Researcher: The target is a DNA repair protein from Pseudomonas.

Target sequence: MQMSELDYQQALLRYLAERPELAAQLGLGPSSGRPWQPGDLSELQIQHASRLFDEEARLRGMGNWELALSFIARTPQELKRMTLEAHREIAEMVDMEWDQYCQLNHLHC

Starting minibinder: SEEERKMIQKLLKELMNAIWRFRLKEGLSPSEALKKVREIVIEMEKKNENPILLKLLRIYKERRA

The predicted pose of the binder on its target:
């Protein structure tokens, strides 16, 4: 799976939708019946939201990419697929056989 | 070597976090993100810096050879 910058912004927006007190700290008004969209945030708002998101991931014991996928995936099956695809990219980057990578990381392939 | 396996797992987790930061926050393609991470690793070696990432990656390469 390839996660674009737009997918990351979507994850940030969904996180903020669950935490309206944090959205208010960023200066985001209440949704006017339309969910916030990528591009509704300034660069400063994105930087601030990203710091809050990083801290949330740390508190949950997750990588940023794991937390982002949890907000983007629509089903547990989709989350598992996206997670395995992210791992596969890393295995390819380090030139590790997929079976070896999965065994080393205790992944169910 | 269970300790070596844990070190390699930690290396892979740190590499994944680093590569995905470039992809997510800078919008880089997979190949561009990997190139950036490799450049950082190479610069650390040139400066005789020895971070956990470089040590664990070297151990993995030696075991594979």
């Amino acid at each position: 799976m390839q996660m674009s910058e737009l997918d990351y912004q979507q994850a940030l927006l969904r996180y903020l939708a669950e935490r309206p007190e944090l959205a208010a700290q960023l200066g985001l008004g209440p949704s006017s019946g339309r969910p916030w969209q990528p591009g509704d945030l300034s660069e400063l708002q994105i930087q601030h939201a990203s710091r809050l998101f990083d801290e949330e991931a740390r508190l949950r014991g997750m990588g940023n990419w794991e937390l982002a996928l949890s907000f983007i995936a629509r089903t547990p099956q989709e989350l598992k697929r996206m997670t395995l695809e992210a791992h596969r990219e890393i295995a390819e980057m380090v030139d590790m056989e997929w079976d070896q990578y999965c065994q080393l990381n205790h992944l169910h392939c | 070597s269970e300790e070596e396996r844990k070190m390699i797992q930690k290396l892979l987790k740190e590499l994944m976090n680093a590569i995905w930061r470039f992809r997510l926050k800078e919008g880089l393609s997979p190949s561009e993100a990997l190139k950036k991470v490799r450049e950082i690793v190479i610069e650390m070696e040139k400066k005789n810096e020895n971070p956990i990432l470089l040590k664990l990656l070297r151990i993995y390469k030696e075991r594979r050879a």

Modeller: All structures and effects here come from computation, not from experiment.

Researcher: What does W20V do in the binder's first helix?

Modeller: The starting design, our initial reference, has no reliable placement on the target, so Trp20 has no contacts to report. Predicted binding is weaker with valine. The mutant cannot be placed either, which leaves the cause open.

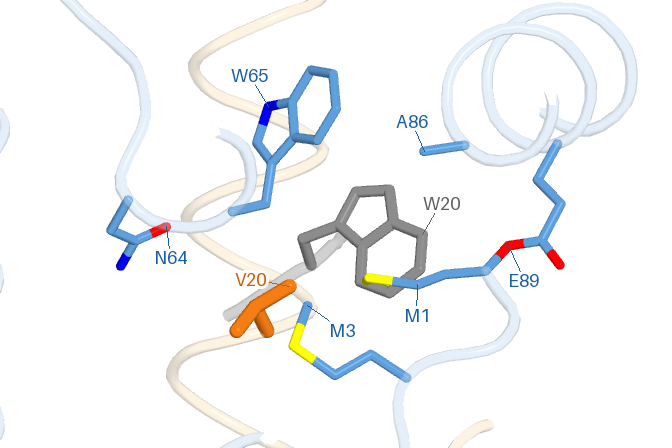
W20V near target Met3, Trp65, Ala86 and Glu89, with the old side chain gray, the new one orange and target residues blue. Dashes in these pictures mark polar contacts in a single prediction; the text goes by what most predictions agree on, which may be fewer bonds.

Researcher: And I8E, on the same helix of the starting design?

Modeller: Ile8 likewise has no assignable partners. This mutant has stronger predicted binding and becomes the reference. Glu8 makes no consistent target contact, so the benefit may be indirect, perhaps from putting a polar side chain at an exposed position.

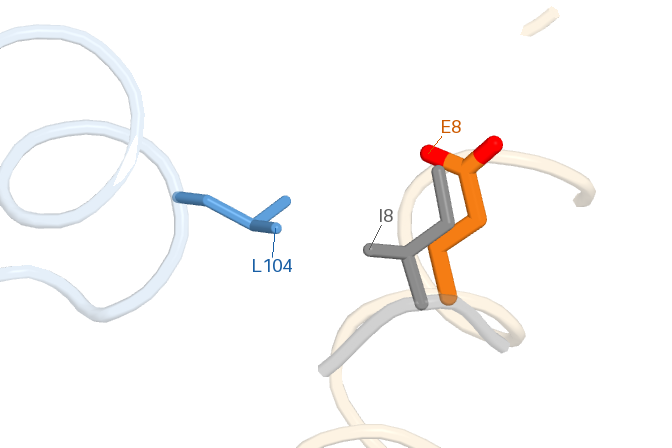
Binder mutation I8E beside target Leu104.

Researcher: With Glu8 in place, what about R23A?

Modeller: Binder Arg23 hydrogen-bonds to target Gln2 and forms a salt bridge with target Glu89. Alanine weakens predicted binding, so arginine stays. The binder's placement becomes uncertain, plausibly because a methyl group can supply neither interaction.

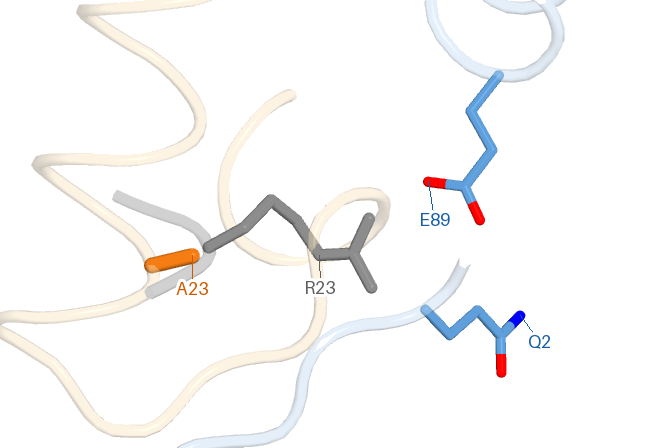
R23A with target Gln2 and Glu89.

Researcher: How do R21D and N48A fare together?

Modeller: Binder Arg21 forms a salt bridge with target Asp54, while Asn48, in a binder loop, has no regular partner. Predicted binding is much stronger, and both mutations enter the reference. Asp21 hydrogen-bonds to target Asn64, despite lying near the like charge of Asp54. Binder Trp20 gains a hydrogen bond to the backbone of target Ala86, and binder Leu24 shifts from target Met3 to Leu6. The helix may sit better, though neither mutation can be credited alone.

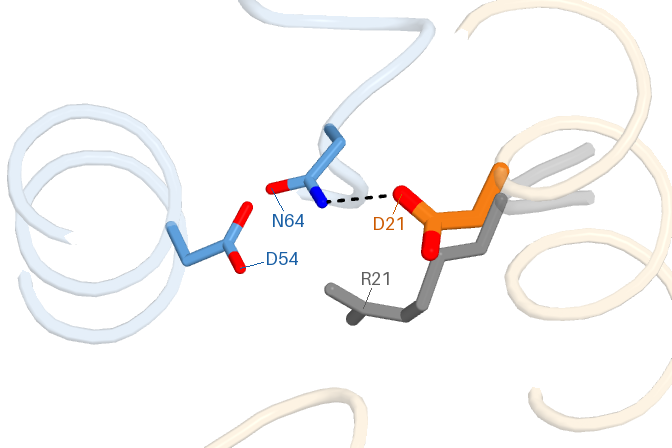
R21D with target Asp54 and Asn64.

Researcher: What happens with R23N and K25A, both in the first helix?

Modeller: Binder Arg23 pairs with target Glu89, and binder Lys25 lies against target Tyr8 while forming a salt bridge with Asp54. The mutant is predicted to bind far more weakly and is set aside. It has no dependable bound arrangement. Losing the positive charges that face these acidic residues is a likely cause, but their shares cannot be separated.

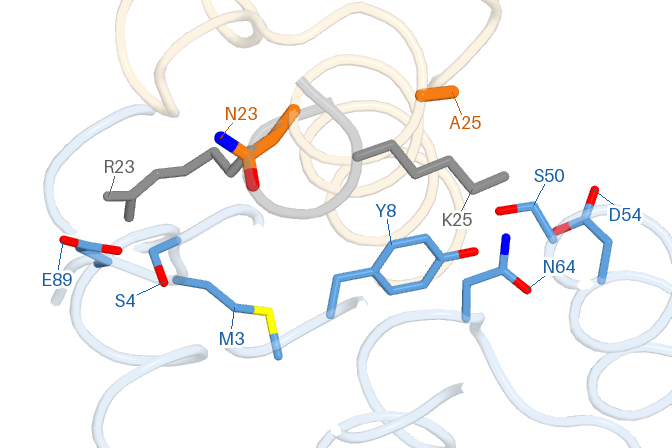
R23N and K25A among target residues including Tyr8, Asp54 and Glu89.

Researcher: E8D with L15V shortens side chains on that helix. What follows?

Modeller: In the current reference, Glu8 rests against target Leu104, and Leu15 just grazes target Val94. Predicted binding weakens, so neither mutation is kept. Asp8 hardly reaches Leu104, and Val15 has no lasting contact. Binder Leu12 moves from target Met96 to Leu104, and binder Trp20 loses its backbone hydrogen bond. The shorter side chains may let the helix shift, with either or both responsible.

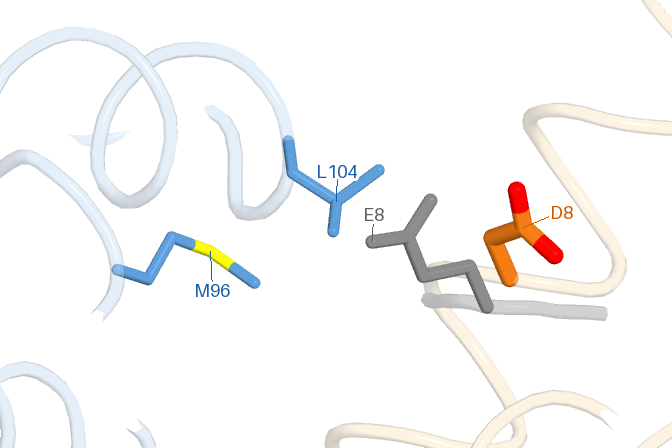
E8D near target Met96 and Leu104.

Researcher: What about Q9F, next door to binder Glu8?

Modeller: Gln9 also lies against target Leu104. Phenylalanine gives much weaker predicted binding, and the reference stands. The ring contacts target Asn105 and His106 instead, binder Leu12 again trades target Met96 for Leu104, and the hydrogen bond from binder Trp20 to target Ala86 disappears. Accommodating the ring may disturb the helix well beyond the mutation.

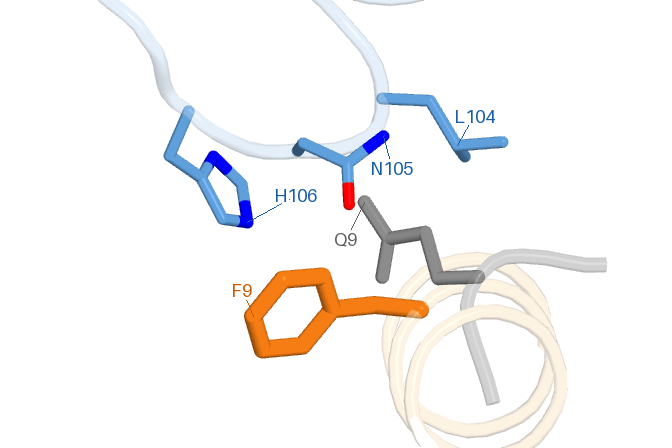
Q9F with target Leu104, Asn105 and His106.

Researcher: And the combination of E8L and L24F?

Modeller: Binder Glu8 touches target Leu104, while Leu24, farther along the helix, nestles among target Leu6, Tyr8 and Trp65. Binding is predicted to be far weaker, so both mutations are dropped. Leu8 still touches Leu104, and Phe24 keeps Tyr8 and Trp65 but exchanges Leu6 for Met3. Binder Arg64 reaches target Val94, yet binder Trp20 loses its backbone hydrogen bond. Extra bulk at 24 or lost charge at 8 could be responsible.

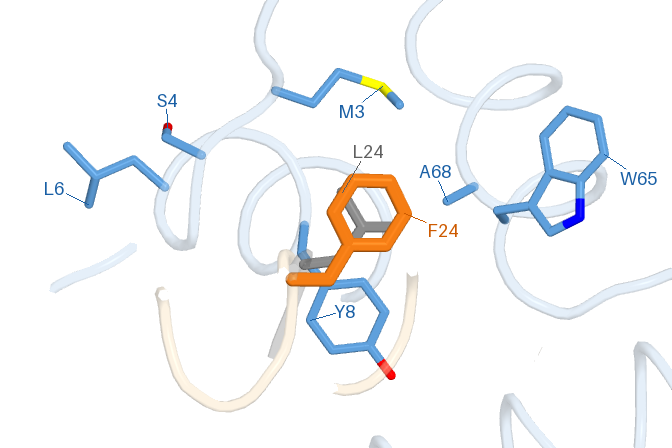
L24F amid target Met3, Leu6, Tyr8 and Trp65.

Researcher: Back at binder position 9, what does Q9I do?

Modeller: It replaces the glutamine resting on target Leu104. Predicted binding is much weaker, and Gln9 stays. The mutant has no trustworthy placement to inspect. Since phenylalanine and isoleucine both fare poorly, this site probably favors a flexible, polar side chain.

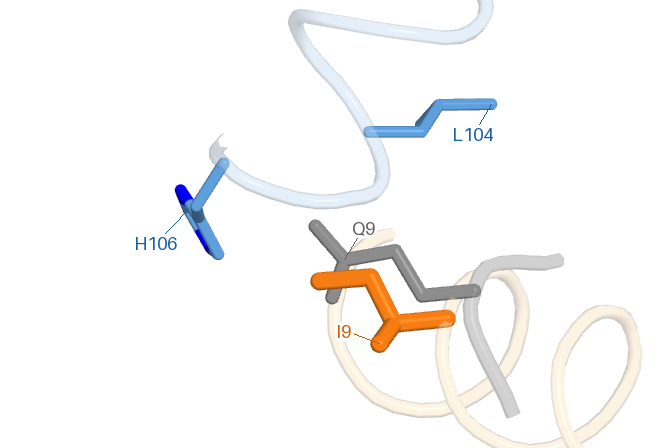
Q9I beside target Leu104 and His106.

Researcher: How does I19Y compare with the reference?

Modeller: Ile19, in the binder's first helix, contacts target Ile90 and Met93. Tyrosine makes predicted binding far stronger, giving a new reference. It retains those partners and also lies against target Glu89 and hydrogen-bonds to it. Binder Arg63 now meets target Val94 and bonds to its backbone, although binder Leu12 and Pro30 lose some packing. Tyrosine seems to suit this spot because its ring covers nonpolar surface while its hydroxyl can reach an acid.

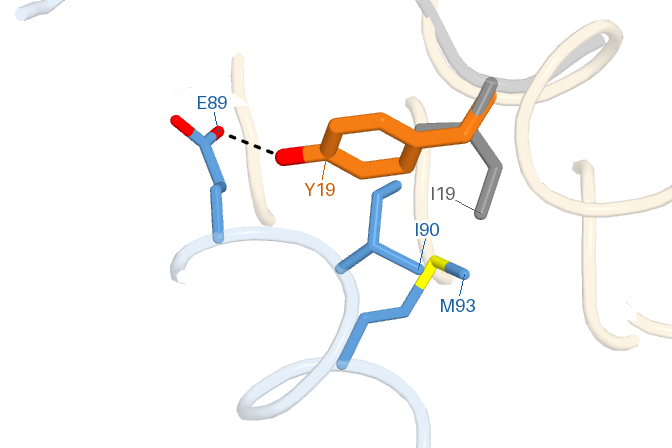
I19Y with target Glu89, Ile90 and Met93.

Researcher: With Tyr19 carried forward, what is the effect of L24R?

Modeller: Binder Leu24 now touches target Met3, Ser4, Tyr8 and Trp65. Modelled binding is weaker with arginine, so leucine remains. Arg24 hydrogen-bonds to the Met3 backbone and touches Met3 and Tyr8, but leaves Ser4 and Trp65. Binder Trp20 also loses target Met3, and binder Asp21 its bond to target Asn64. The new hydrogen bond apparently cannot repay those losses.

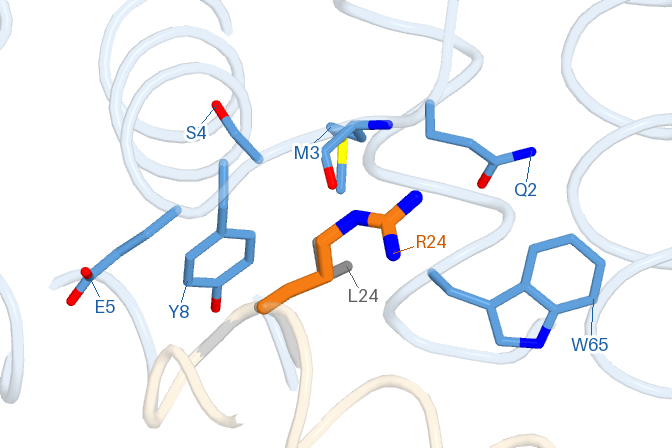
L24R near target Met3, Ser4, Tyr8 and Trp65.

Researcher: What does a larger residue do at binder position 15, as in L15F?

Modeller: Leu15 only brushes target Met93 in this reference. The mutant shows much weaker predicted binding and is not kept. Phe15 reaches target Ile90 and Val94, but binder Glu8 loses target Leu104, binder Leu12 loses Val94, and binder Arg63 loses its backbone hydrogen bond. The ring probably makes room for itself at its neighbors' expense.

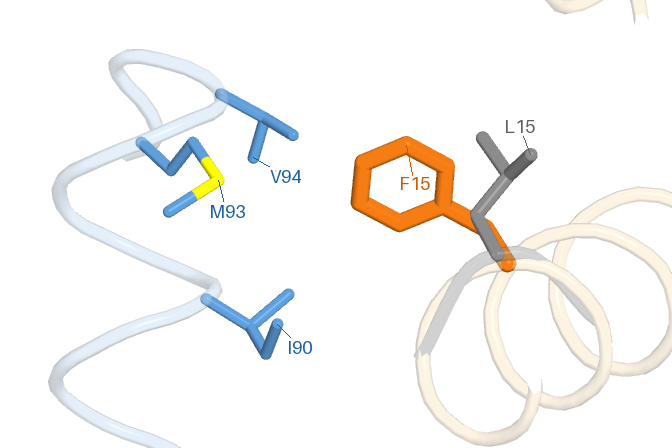
L15F facing target Ile90, Met93 and Val94.

Researcher: And N17Y, on the same helix?

Modeller: Binder Asn17 hydrogen-bonds to target Trp65. Predicted binding is about the same, so the reference is unchanged. Tyr17 leans on target Gly63 and Trp65 and bonds to the Gly63 backbone, while binder Arg63 loses its packing against target Val94. This looks like an even trade.

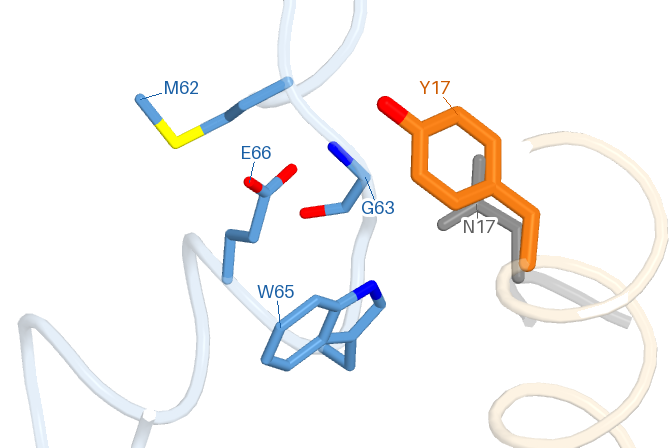
N17Y with target Gly63 and Trp65.

Researcher: What if the charge at binder position 8 is reversed by E8K?

Modeller: Glu8 sits against target Leu104. Lysine weakens predicted binding, and glutamate is retained. Lys8 still touches Leu104; elsewhere, binder Arg64 gains a hydrogen bond to the backbone of target Met93, and binder Arg63 stops packing against target Val94. These contacts do not clearly explain the result, though the position may prefer negative charge.

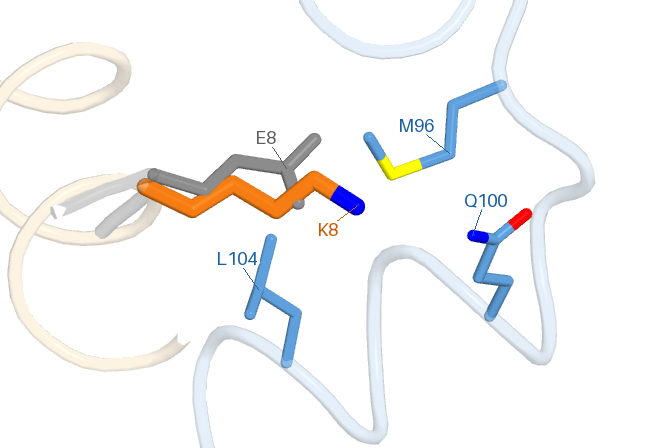
E8K near target Met96, Gln100 and Leu104.

Researcher: In the binder's second helix, how does L34K fare?

Modeller: Leu34 contacts target Met93. Predicted binding is stronger, so Lys34 joins the reference. It touches the same methionine, and the contacts offer no explanation. Possibly lysine's carbon chain preserves the packing while its charged tip is more comfortable in water.

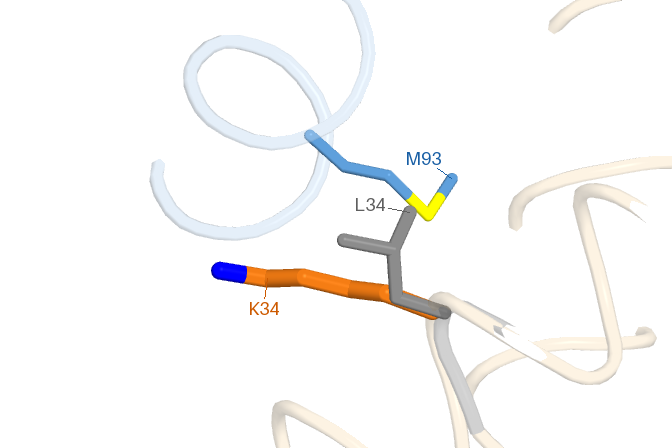
L34K beside target Met93.

Researcher: What about K25M, back in the first helix?

Modeller: Binder Lys25 lies along target Tyr8 and pairs with target Asp54. There is little change in predicted binding, and lysine stays. Met25 gives up the salt bridge, keeps Tyr8 and adds target Asn64, which suggests that packing can stand in for charge here.

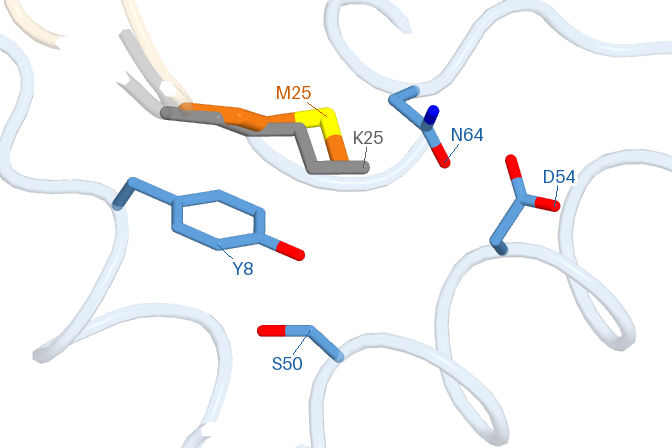
K25M with target Tyr8, Asp54 and Asn64.

Researcher: What does V37S do in the second helix?

Modeller: Binder Val37 touches target Met93. Predicted binding holds roughly level, leaving the reference as it is. Serine still reaches Met93, so this contact seems to tolerate a small polar residue.

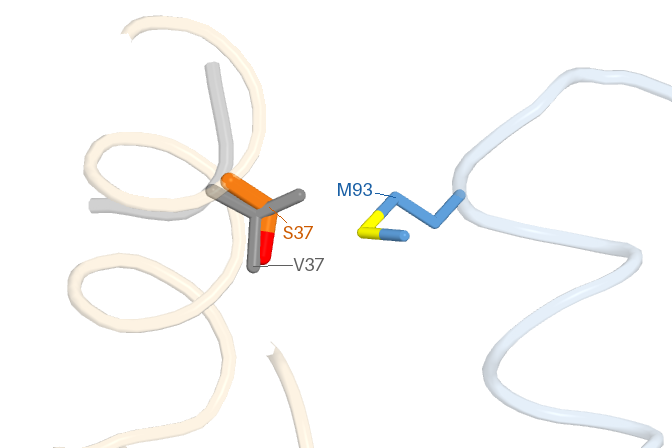
V37S next to target Met93.

Researcher: And V37I at the same position?

Modeller: This enlarges the valine lying against target Met93. The mutant is predicted to bind about as well as the reference, and Val37 is kept. Isoleucine makes the same contact. Together with serine, it suggests that modest size changes matter little here.

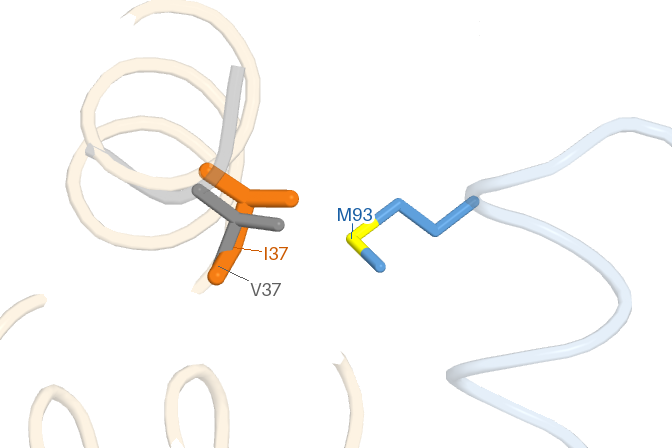
V37I next to target Met93.

Researcher: Which design is best overall?

Modeller: The one carrying I8E, I19Y, R21D, L34K and N48A. Its predicted binding is far stronger than the starting design's, and its interface is modelled with confidence.

Final sequence: SEEERKMEQKLLKELMNAYWDFRLKEGLSPSEAKKKVREIVIEMEKKAENPILLKLLRIYKERRA

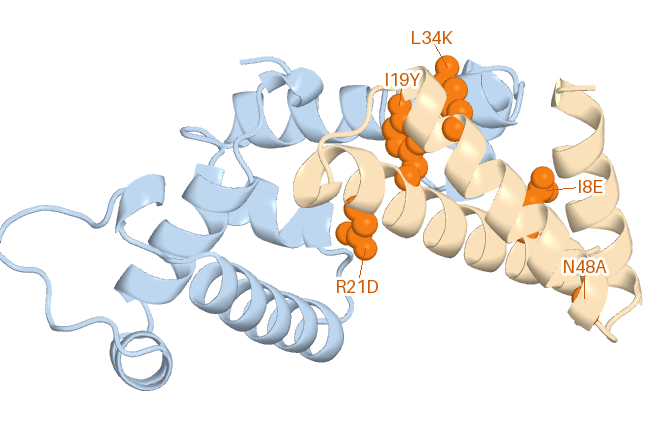
The final complex, with the target pale blue, the binder pale orange and side chains that differ from the start as orange spheres.

Researcher: What does this target want from a binder?

Modeller: The predictions favor a first helix with a nonpolar center and polar edges. In the center, binder Leu12 meets target Val94 and Tyr101, binder Met16 and Trp20 cover target Trp65 and Ala86, and binder Leu24 meets target Leu6 and Trp65. Tryptophan is preferred to valine at 20, and tyrosine at 19 combines packing on target Ile90 and Met93 with a hydrogen bond to Glu89.

Around that center, they favor binder Arg23 paired with target Glu89, binder Gln9 hydrogen-bonded to target His106 and the Leu104 backbone, and glutamate at binder position 8. Binder Asp21 bonds to target Asn64, though its benefit is seen only alongside N48A. From the other helices, binder Lys34 contacts target Met93, and binder Tyr60 and Arg63 engage target Val94. Binder positions 17, 25 and 37 tolerate the single substitutions examined.

The predictions argue against shortening Arg23, putting hydrophobic residues at 9, or introducing positive charge at 8 or 24. They also disfavor phenylalanine at 15, where new contacts come with the loss of existing ones along the interface.